User: How does a nanobody hold a surface where charged side chains sit among aromatic rings and prolines? The target is a DsrE/DsrF-like family protein from Litorivicinus lipolyticus.

Target: MVPLQAPSFTQLSNHNFDELSALLMRADDLARASNFSPVEPVTFVLHGDEINLFKRANYGVNQSLVDLAARLDAFKVIDVRVCETWLRDNQVAVTDLPPFVELVPFGPSFQAGLARSGAIPF

Starting nanobody: QVQLVEYGGGSVQAGGYLRLSCVASGSVSRINDMGWYRQAPGKERELVASIDRDGDAIYADSVKGRFTISRDNAKNTVYLQMNSLKPEDTAVYYCAALILGFDPEYYWGQGTQVTVSS

Co-folded model of the target and the binder:
């Protein structure tokens, strides 16, 4: 019998490296410990300055964080969604980001929609 | 460029066991992670198990305690020991390899059928 768990999503409150890194490491730890067996990946909603951490120009400095996200995405542990409005407002092309991210029109509305549909904060 | 070939699929009765293997060739020194995915008819492909260069593994909850992934880096081969097989494990099993980078590379084998009859 496979335990059922509600879908979950990130609520980034200060949009910084430390907050995002901690959430990625938590998702990794849960996947390894098997105390967490999601029916769906944890949705990471990026809609602020943390998006800069994923830019191609910053990969050399942020390699460990970006590689962890890529691995967790490949293993269906996480799903990374990036706010298109933020990209437009900051003149960042989607090609400046890793290919595994998916765009959403407006990150805060997408996050609120997940909560309304019954997803719980990660 | 990496090529992956799976071996060891077949039919078995519930409670039985199978051992899959997957041999990698080509740019094998670049491979970070290897793993197994499965796809049952009408279902999406799902992760079964993955293993990194250091031998650290991740398992789907549905197979934990029953399946063991292991890796022989000298032979560029990954194995999946499947014990206590259930009809729900019936699927095509695909070997996968991941090369990390800003643009990650994903490689897939052609798949091997596993059928578990009750």
């Amino acid at each position: 019998m496979v335990p059922l768990q509600a879908p979950s999503f990130t609520q980034l409150s200060n949009h910084n490296f430390d907050e995002l890194s901690a959430l990625l490491m938590r998702a990794d730890d849960l996947a390894r410990a098997s105390n967490f067996s999601p029916v769906e990946p944890v949705t990471f909603v990026l809609h602020g300055d943390e998006i800069n951490l994923f830019k191609r120009a910053n990969y050399g400095v942020n390699q460990s964080l970006v590689d962890l996200a890529a691995r967790l995405d490949a293993f269906k542990v996480i799903d990374v969604r990036v706010c298109e409005t933020w990209l437009r407002d900051n003149q960042v092309a989607v090609t400046d980001l890793p290919p595994f991210v998916e765009l959403v029109p407006f990150g805060p509305s997408f996050q609120a929609g997940l909560a309304r549909s019954g997803a719980i904060p990660f | 460029q990496v090529q992956l070939v799976e071996y060891g699929g077949g039919s078995v009765q519930a409670g039985g066991y199978l051992r899959l293997s997957c041999v990698a060739s080509g740019s094998v020194s670049r491979i970070n992670d290897m793993g197994w995915y499965r796809q049952a008819p009408g279902k999406e492909r799902e992760l079964v198990a993955s293993i990194d260069r250091d031998g650290d593994a991740i398992y789907a909850d549905s197979v934990k305690g029953r399946f063991t992934i292991s890796r022989d880096n000298a032979k560029n081969t990954v194995y999946l020991q499947m014990n206590s097989l259930k009809p729900e494990d019936t699927a095509v099993y695909y070997c996968a390899a991941l090369i990390l980078g800003f643009d990650p590379e994903y490689y897939w084998g052609q798949g091997t059928q596993v059928t578990v009859s009750s």

Expert: It has to cover the nonpolar groups while leaving the charges with partners or water. The structures and binding outcomes here are all predictions, with no measurements behind them. Numbering runs sequentially along each chain rather than by an antibody scheme. Each round makes substitutions in the reference, the best binder so far, and is judged against it.

User: Is there any binding benefit from Leu100Tyr in CDR3?

Expert: None, it is a predicted liability. Leucine rests against target Asp67. Tyrosine keeps that contact and adds packing and a hydrogen bond with target Arg71, so the contacts do not explain the loss. Leucine stays.

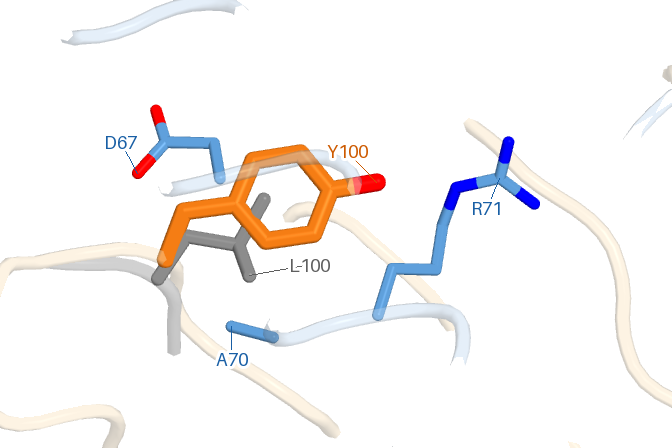
Leu100Tyr, with the old side chain gray, the new one orange, and target Asp67, Ala70 and Arg71 blue. These views use one predicted model apiece and draw its polar contacts as dashes; the text follows the consensus of the predictions, so the two can differ.

User: Evaluate Asp56Gln in CDR2 with Leu98Val, Pro104Glu and Tyr106Ile in CDR3: better, worse or equivalent?

Expert: A far worse binder, by prediction. In the reference, binder Pro104 lies against target Pro99 and binder Tyr106 against target Ala74, while the other two only graze the target. The variant cannot be placed with confidence, and no single substitution can be blamed.

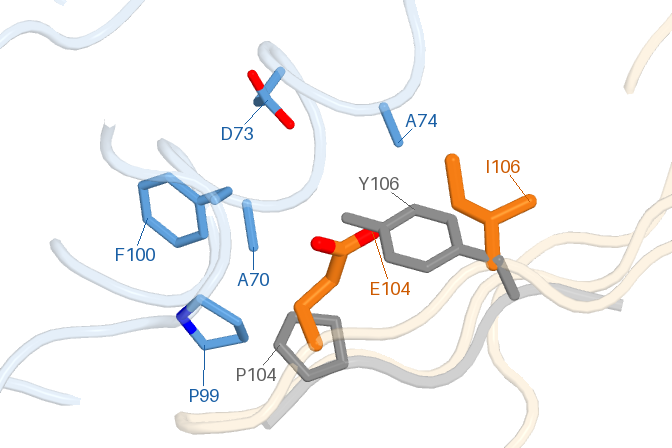
Pro104Glu and Tyr106Ile with target Ala70, Ala74, Pro99 and Phe100.

User: Is Ala57Pro in CDR2 tolerated without loss of affinity?

Expert: Yes, predicted affinity is about unchanged. Proline restricts the backbone, but like alanine it only brushes target Arg32. The starting design remains the reference.

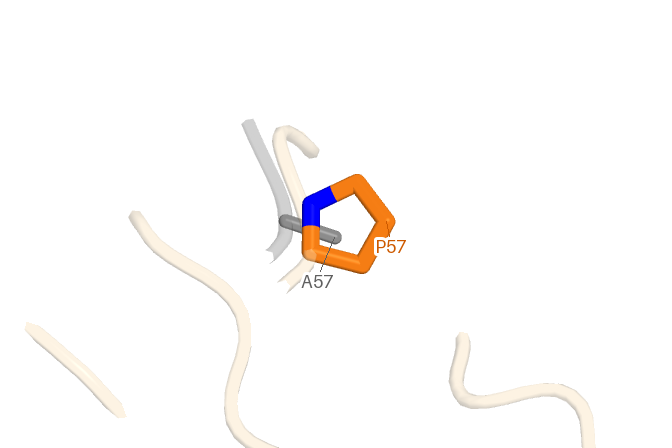
Ala57Pro, with no target residue near enough to draw.

User: With Leu98Asp and Phe102Leu in CDR3, does the binder become less sticky?

Expert: Yes, far less sticky in the prediction. Binder Phe102 normally nestles among target Lys55, Arg56, Tyr59, Asp96, Leu97 and Pro98, while binder Leu98 skims target Arg71 and Ala74. No reliable binding arrangement emerges for the variant. Losing the ring, adding a charge, or both could be responsible.

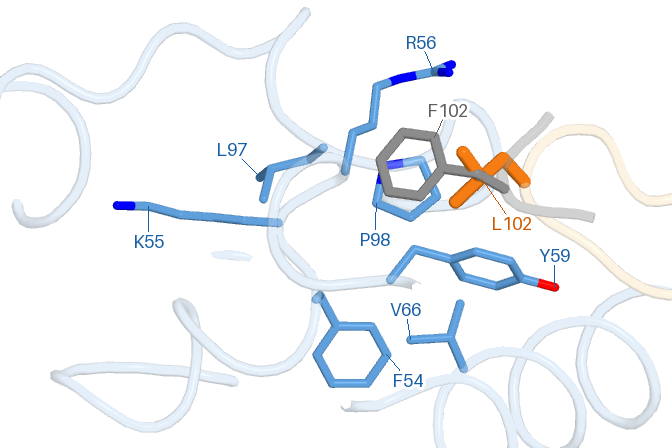
Phe102Leu with target Lys55, Arg56, Tyr59, Leu97 and Pro98.

User: How does Val28Thr in CDR1 alter recognition of the target?

Expert: Predicted recognition is essentially unchanged. Threonine puts a hydroxyl in place of a methyl, and neither residue keeps a contact with the target. The reference stands.

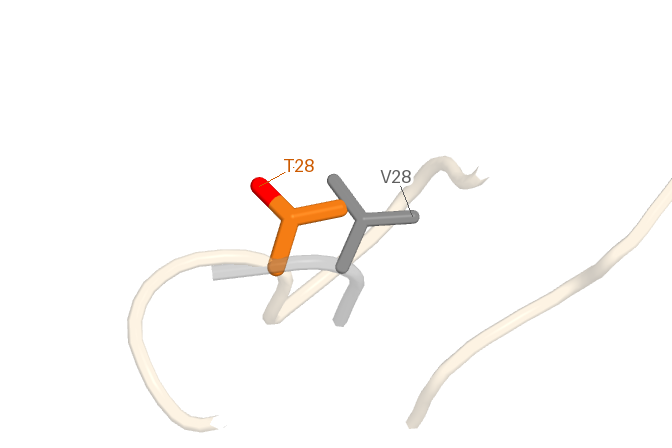
Val28Thr, with no target residue close enough to show.

User: Would Tyr106Gln in CDR3 strengthen the binder's grip?

Expert: Yes, it strengthens predicted binding and becomes the reference. Tyrosine leans on target Ala74, whereas glutamine has no lasting partner. Binder Leu98 now meets that alanine, and binder framework residues Asp61 and Lys64 hydrogen-bond to target Asn35. Removing the bulky ring may let the nanobody settle differently.

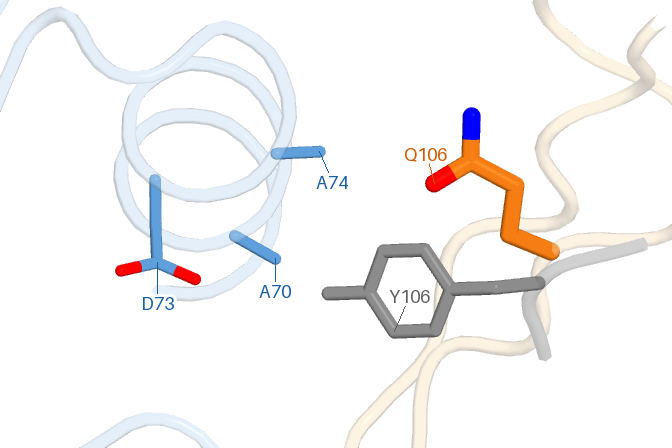
Tyr106Gln with target Ala70, Asp73 and Ala74.

User: Is there any benefit from combining Asp33Glu in CDR1, Ser50Ala in CDR2, and Leu98Val and Gly101Leu in CDR3?

Expert: None, the set is a large predicted liability. In the reference, binder Asp33 forms a salt bridge with target Arg71 and joins binder Ser50 against target Phe75. Binder Leu98 covers target Arg71 and Ala74, and binder Gly101 lightly touches target Tyr59 and Asp67. The variant has no dependable placement, so the cause is unresolved.

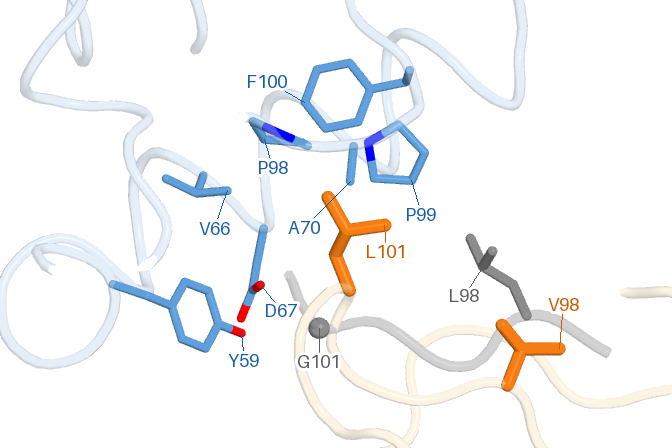
Gly101Leu and Leu98Val with target Tyr59, Val66, Asp67 and Ala70.

User: Evaluate Asp103Tyr with Pro104Trp in CDR3: better, worse or equivalent?

Expert: A much worse binder, as modelled. Tyrosine trades aspartate's salt bridge to target Arg56 for a hydrogen bond, and lies against that arginine and target Pro99. Tryptophan keeps proline's target partners, Ala70, Pro99 and Phe100. Binder Phe102 loses target Asp96, while binder Asp56 gains a salt bridge to target Arg32. Two large rings may strain the loop, but their effects cannot be separated.

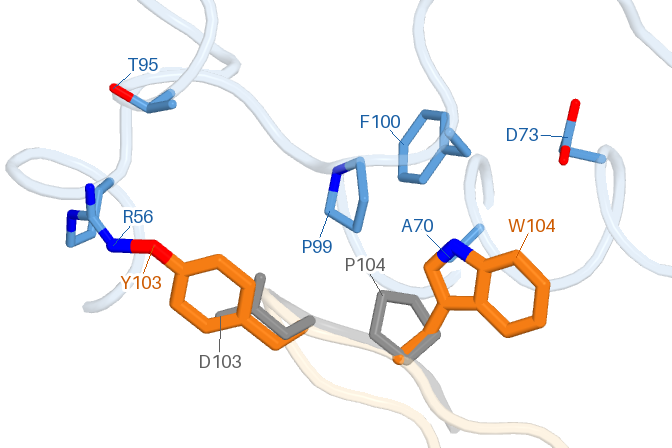
Pro104Trp and Asp103Tyr with target Arg56, Ala70, Pro99 and Phe100.

User: Are Val28Thr and Ala57Pro tolerated together?

Expert: Yes, and predicted affinity even improves, so both enter the reference. Binder Thr28 still has no stable contact, binder Pro57 just reaches target Arg32, and the backbone of binder Gly101 gains a hydrogen bond to target Asp67. Each was neutral alone, before Tyr106Gln, so the benefit may be indirect and depend on the pairing or that background.

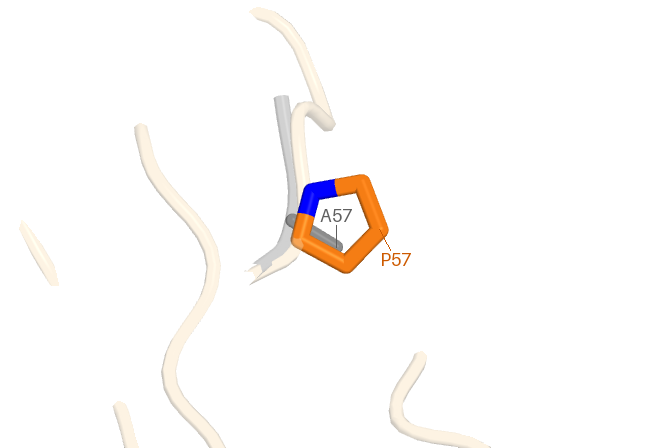
Ala57Pro, with no target residue within drawing distance.

User: With Asp52Thr in CDR2, does the binder become less sticky?

Expert: No, it is computed to be about equally sticky. Aspartate's faint contact with target Arg71 disappears. Binder Asp56 gains a salt bridge to target Arg32 while binder Asp33 leaves target Phe75, changes that may offset each other. The substitution is not carried forward.

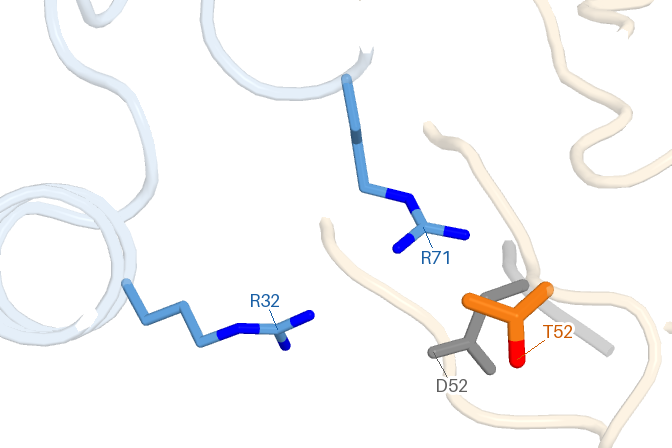
Asp52Thr with target Arg32 and Arg71.

User: How does Gly101Val in CDR3 alter recognition?

Expert: Predicted recognition worsens sharply. Glycine's backbone hydrogen-bonds to target Asp67, and with valine no trustworthy complex emerges. A branched side chain probably lacks room here, or cannot adopt the backbone shape that glycine allows. That would also fit the earlier loss with the set containing Gly101Leu.

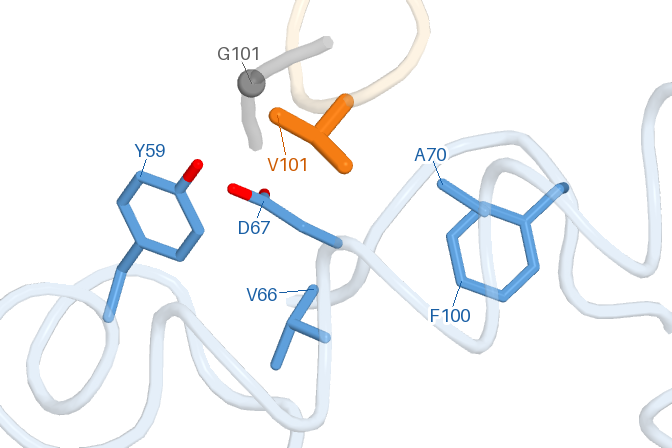
Gly101Val with target Tyr59, Val66, Asp67, Ala70 and Phe100.

User: Would Leu98Met with Phe102Leu strengthen the grip?

Expert: No, the modelled grip weakens greatly. Methionine keeps target Arg71 and Ala74 and adds Phe75. Leucine at binder position 102 retains target Arg56 and Tyr59, with a backbone hydrogen bond to the arginine, but loses target Lys55, Leu97 and Pro98. Binder Leu100 also leaves target Ala70, and binder Gly101 loses its hydrogen bond. Both rounds containing Phe102Leu fare badly, suggesting that the broad ring matters, though neither isolates it.

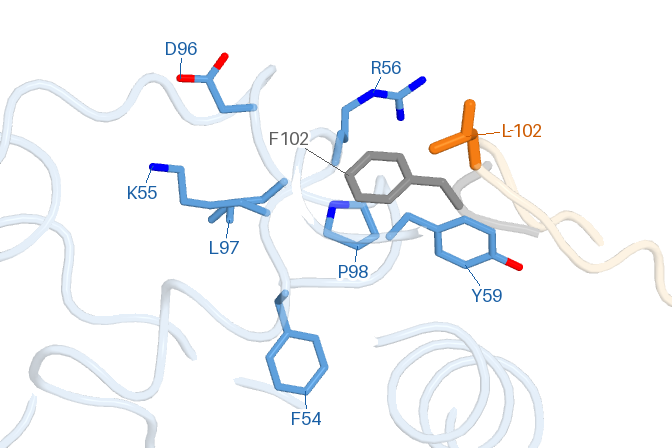
Phe102Leu with target Lys55, Arg56, Tyr59, Leu97 and Pro98.

User: Is there any benefit from Ser50Leu in CDR2 with Leu100Thr in CDR3?

Expert: None, predicted binding falls steeply. Binder position 50 touches target Phe75 either way. Binder Leu100 spans target Asp67, Ala70 and Arg71, but threonine scarcely reaches the aspartate. Binder Leu47 shifts from target Phe75 to Phe36, and despite some new packing elsewhere, binder Lys64 and Gly101 lose their hydrogen bonds. Either substitution could drive this rearrangement.

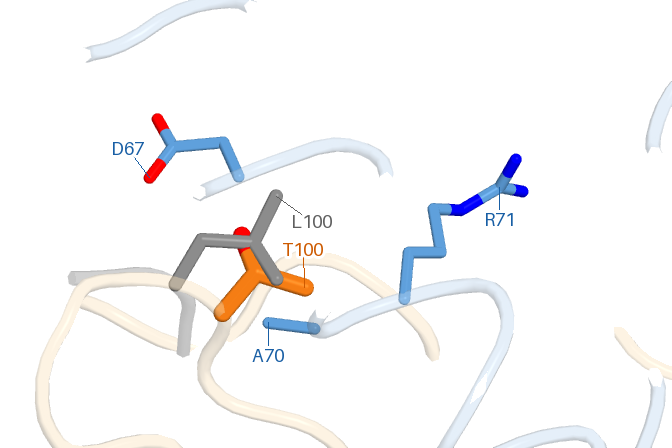
Leu100Thr with target Asp67, Ala70 and Arg71.

User: Evaluate Ile58Phe in CDR2: better, worse or equivalent?

Expert: A worse binder, by prediction. Both side chains sit against target Phe36, so the contacts offer no explanation. Isoleucine stays.

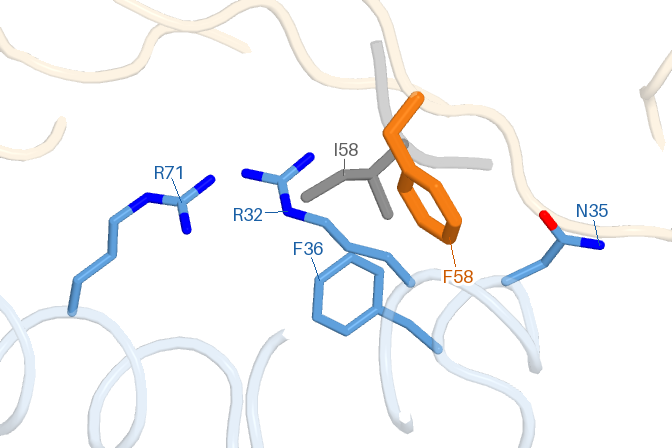
Ile58Phe with target Arg32, Asn35, Phe36 and Arg71.

User: Is Leu100Asn tolerated without loss of affinity?

Expert: No, much of the predicted affinity is lost. Asparagine keeps target Asp67 but gives up Ala70 and Arg71. Binder Gly101 loses its hydrogen bond, although binder Asp61 gains one to target Ser37. Taken with the tyrosine and threonine variants, this suggests that a medium-sized aliphatic side chain best fits the nonpolar parts of this target helix.

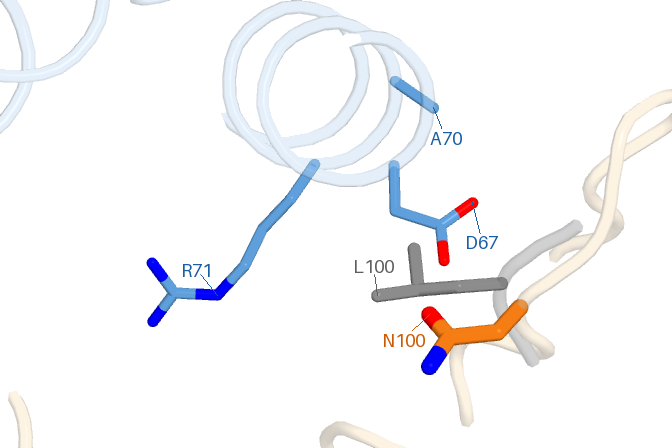
Leu100Asn with target Asp67, Ala70 and Arg71.

User: With Arg30Lys and Met34Leu in CDR1, Arg53Lys in CDR2 and Glu105Lys in CDR3, does the binder become less sticky?

Expert: No, it is predicted to be stickier, and all four join the reference. None of these positions holds a persistent target contact before or after. Binder Asp103 gives up its salt bridge to target Arg56 and replaces binder Pro104 against target Pro99. Altered charge or loop shape may contribute, but the contacts do not explain the gain, and no one substitution earns the credit.

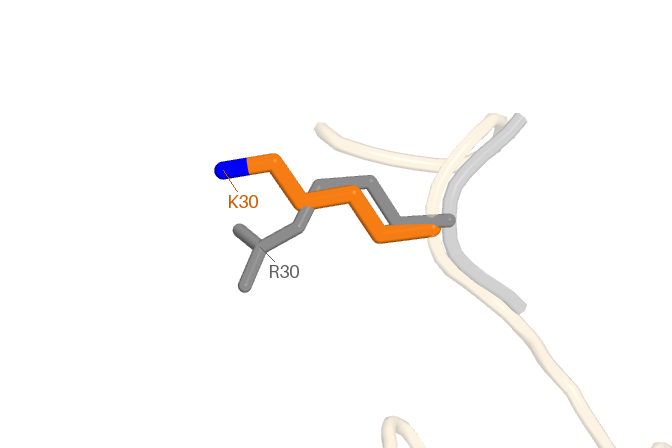
Arg30Lys, with no target residue near enough to appear.

User: Which design is best overall?

Expert: The current reference, which is predicted to bind far better than the start and has a confidently modelled interface. It carries Val28Thr, Arg30Lys, Met34Leu, Arg53Lys, Ala57Pro, Glu105Lys and Tyr106Gln.

Its sequence: QVQLVEYGGGSVQAGGYLRLSCVASGSTSKINDLGWYRQAPGKERELVASIDKDGDPIYADSVKGRFTISRDNAKNTVYLQMNSLKPEDTAVYYCAALILGFDPKQYWGQGTQVTVSS

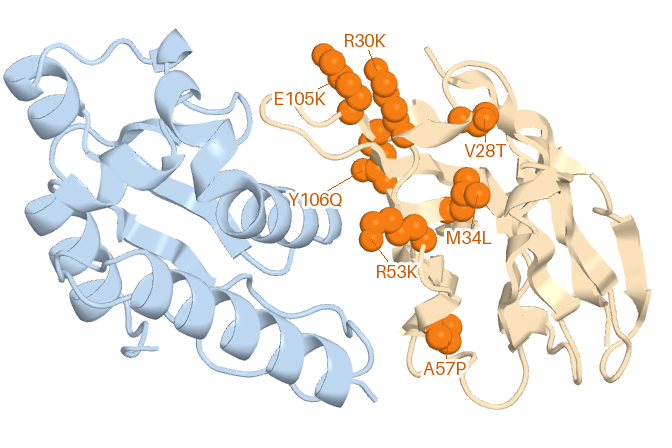
The whole final complex, with the target pale blue, the binder pale orange and side chains that differ from the start as orange spheres.

User: What does this target want from a binder?

Expert: The predictions favor a largely nonpolar CDR3 contact face. The firmest evidence supports leucine at binder position 100, across target Asp67, Ala70 and Arg71, and glycine at 101. Combined substitutions also point to phenylalanine at 102, among target Lys55, Arg56, Tyr59, Leu97 and Pro98. Binder Leu98 and Pro104 complete this face, while glutamine is preferred to tyrosine at 106.

Elsewhere, the favored design pairs binder Asp33 with target Arg71, sets binder Leu47 and Ser50 against target Phe75, and places binder Ile58 on target Phe36. Binder Asp61 and Lys64 supply polar partners for target Asn35. Of these positions, only 58 is varied alone.

The predictions argue against polar replacements at binder position 100, bulk at 101, and new aromatic rings at 58, 100, or 103 and 104 together. They favor keeping the central side chains and varying the periphery, since every retained substitution ends up with little or no direct target contact.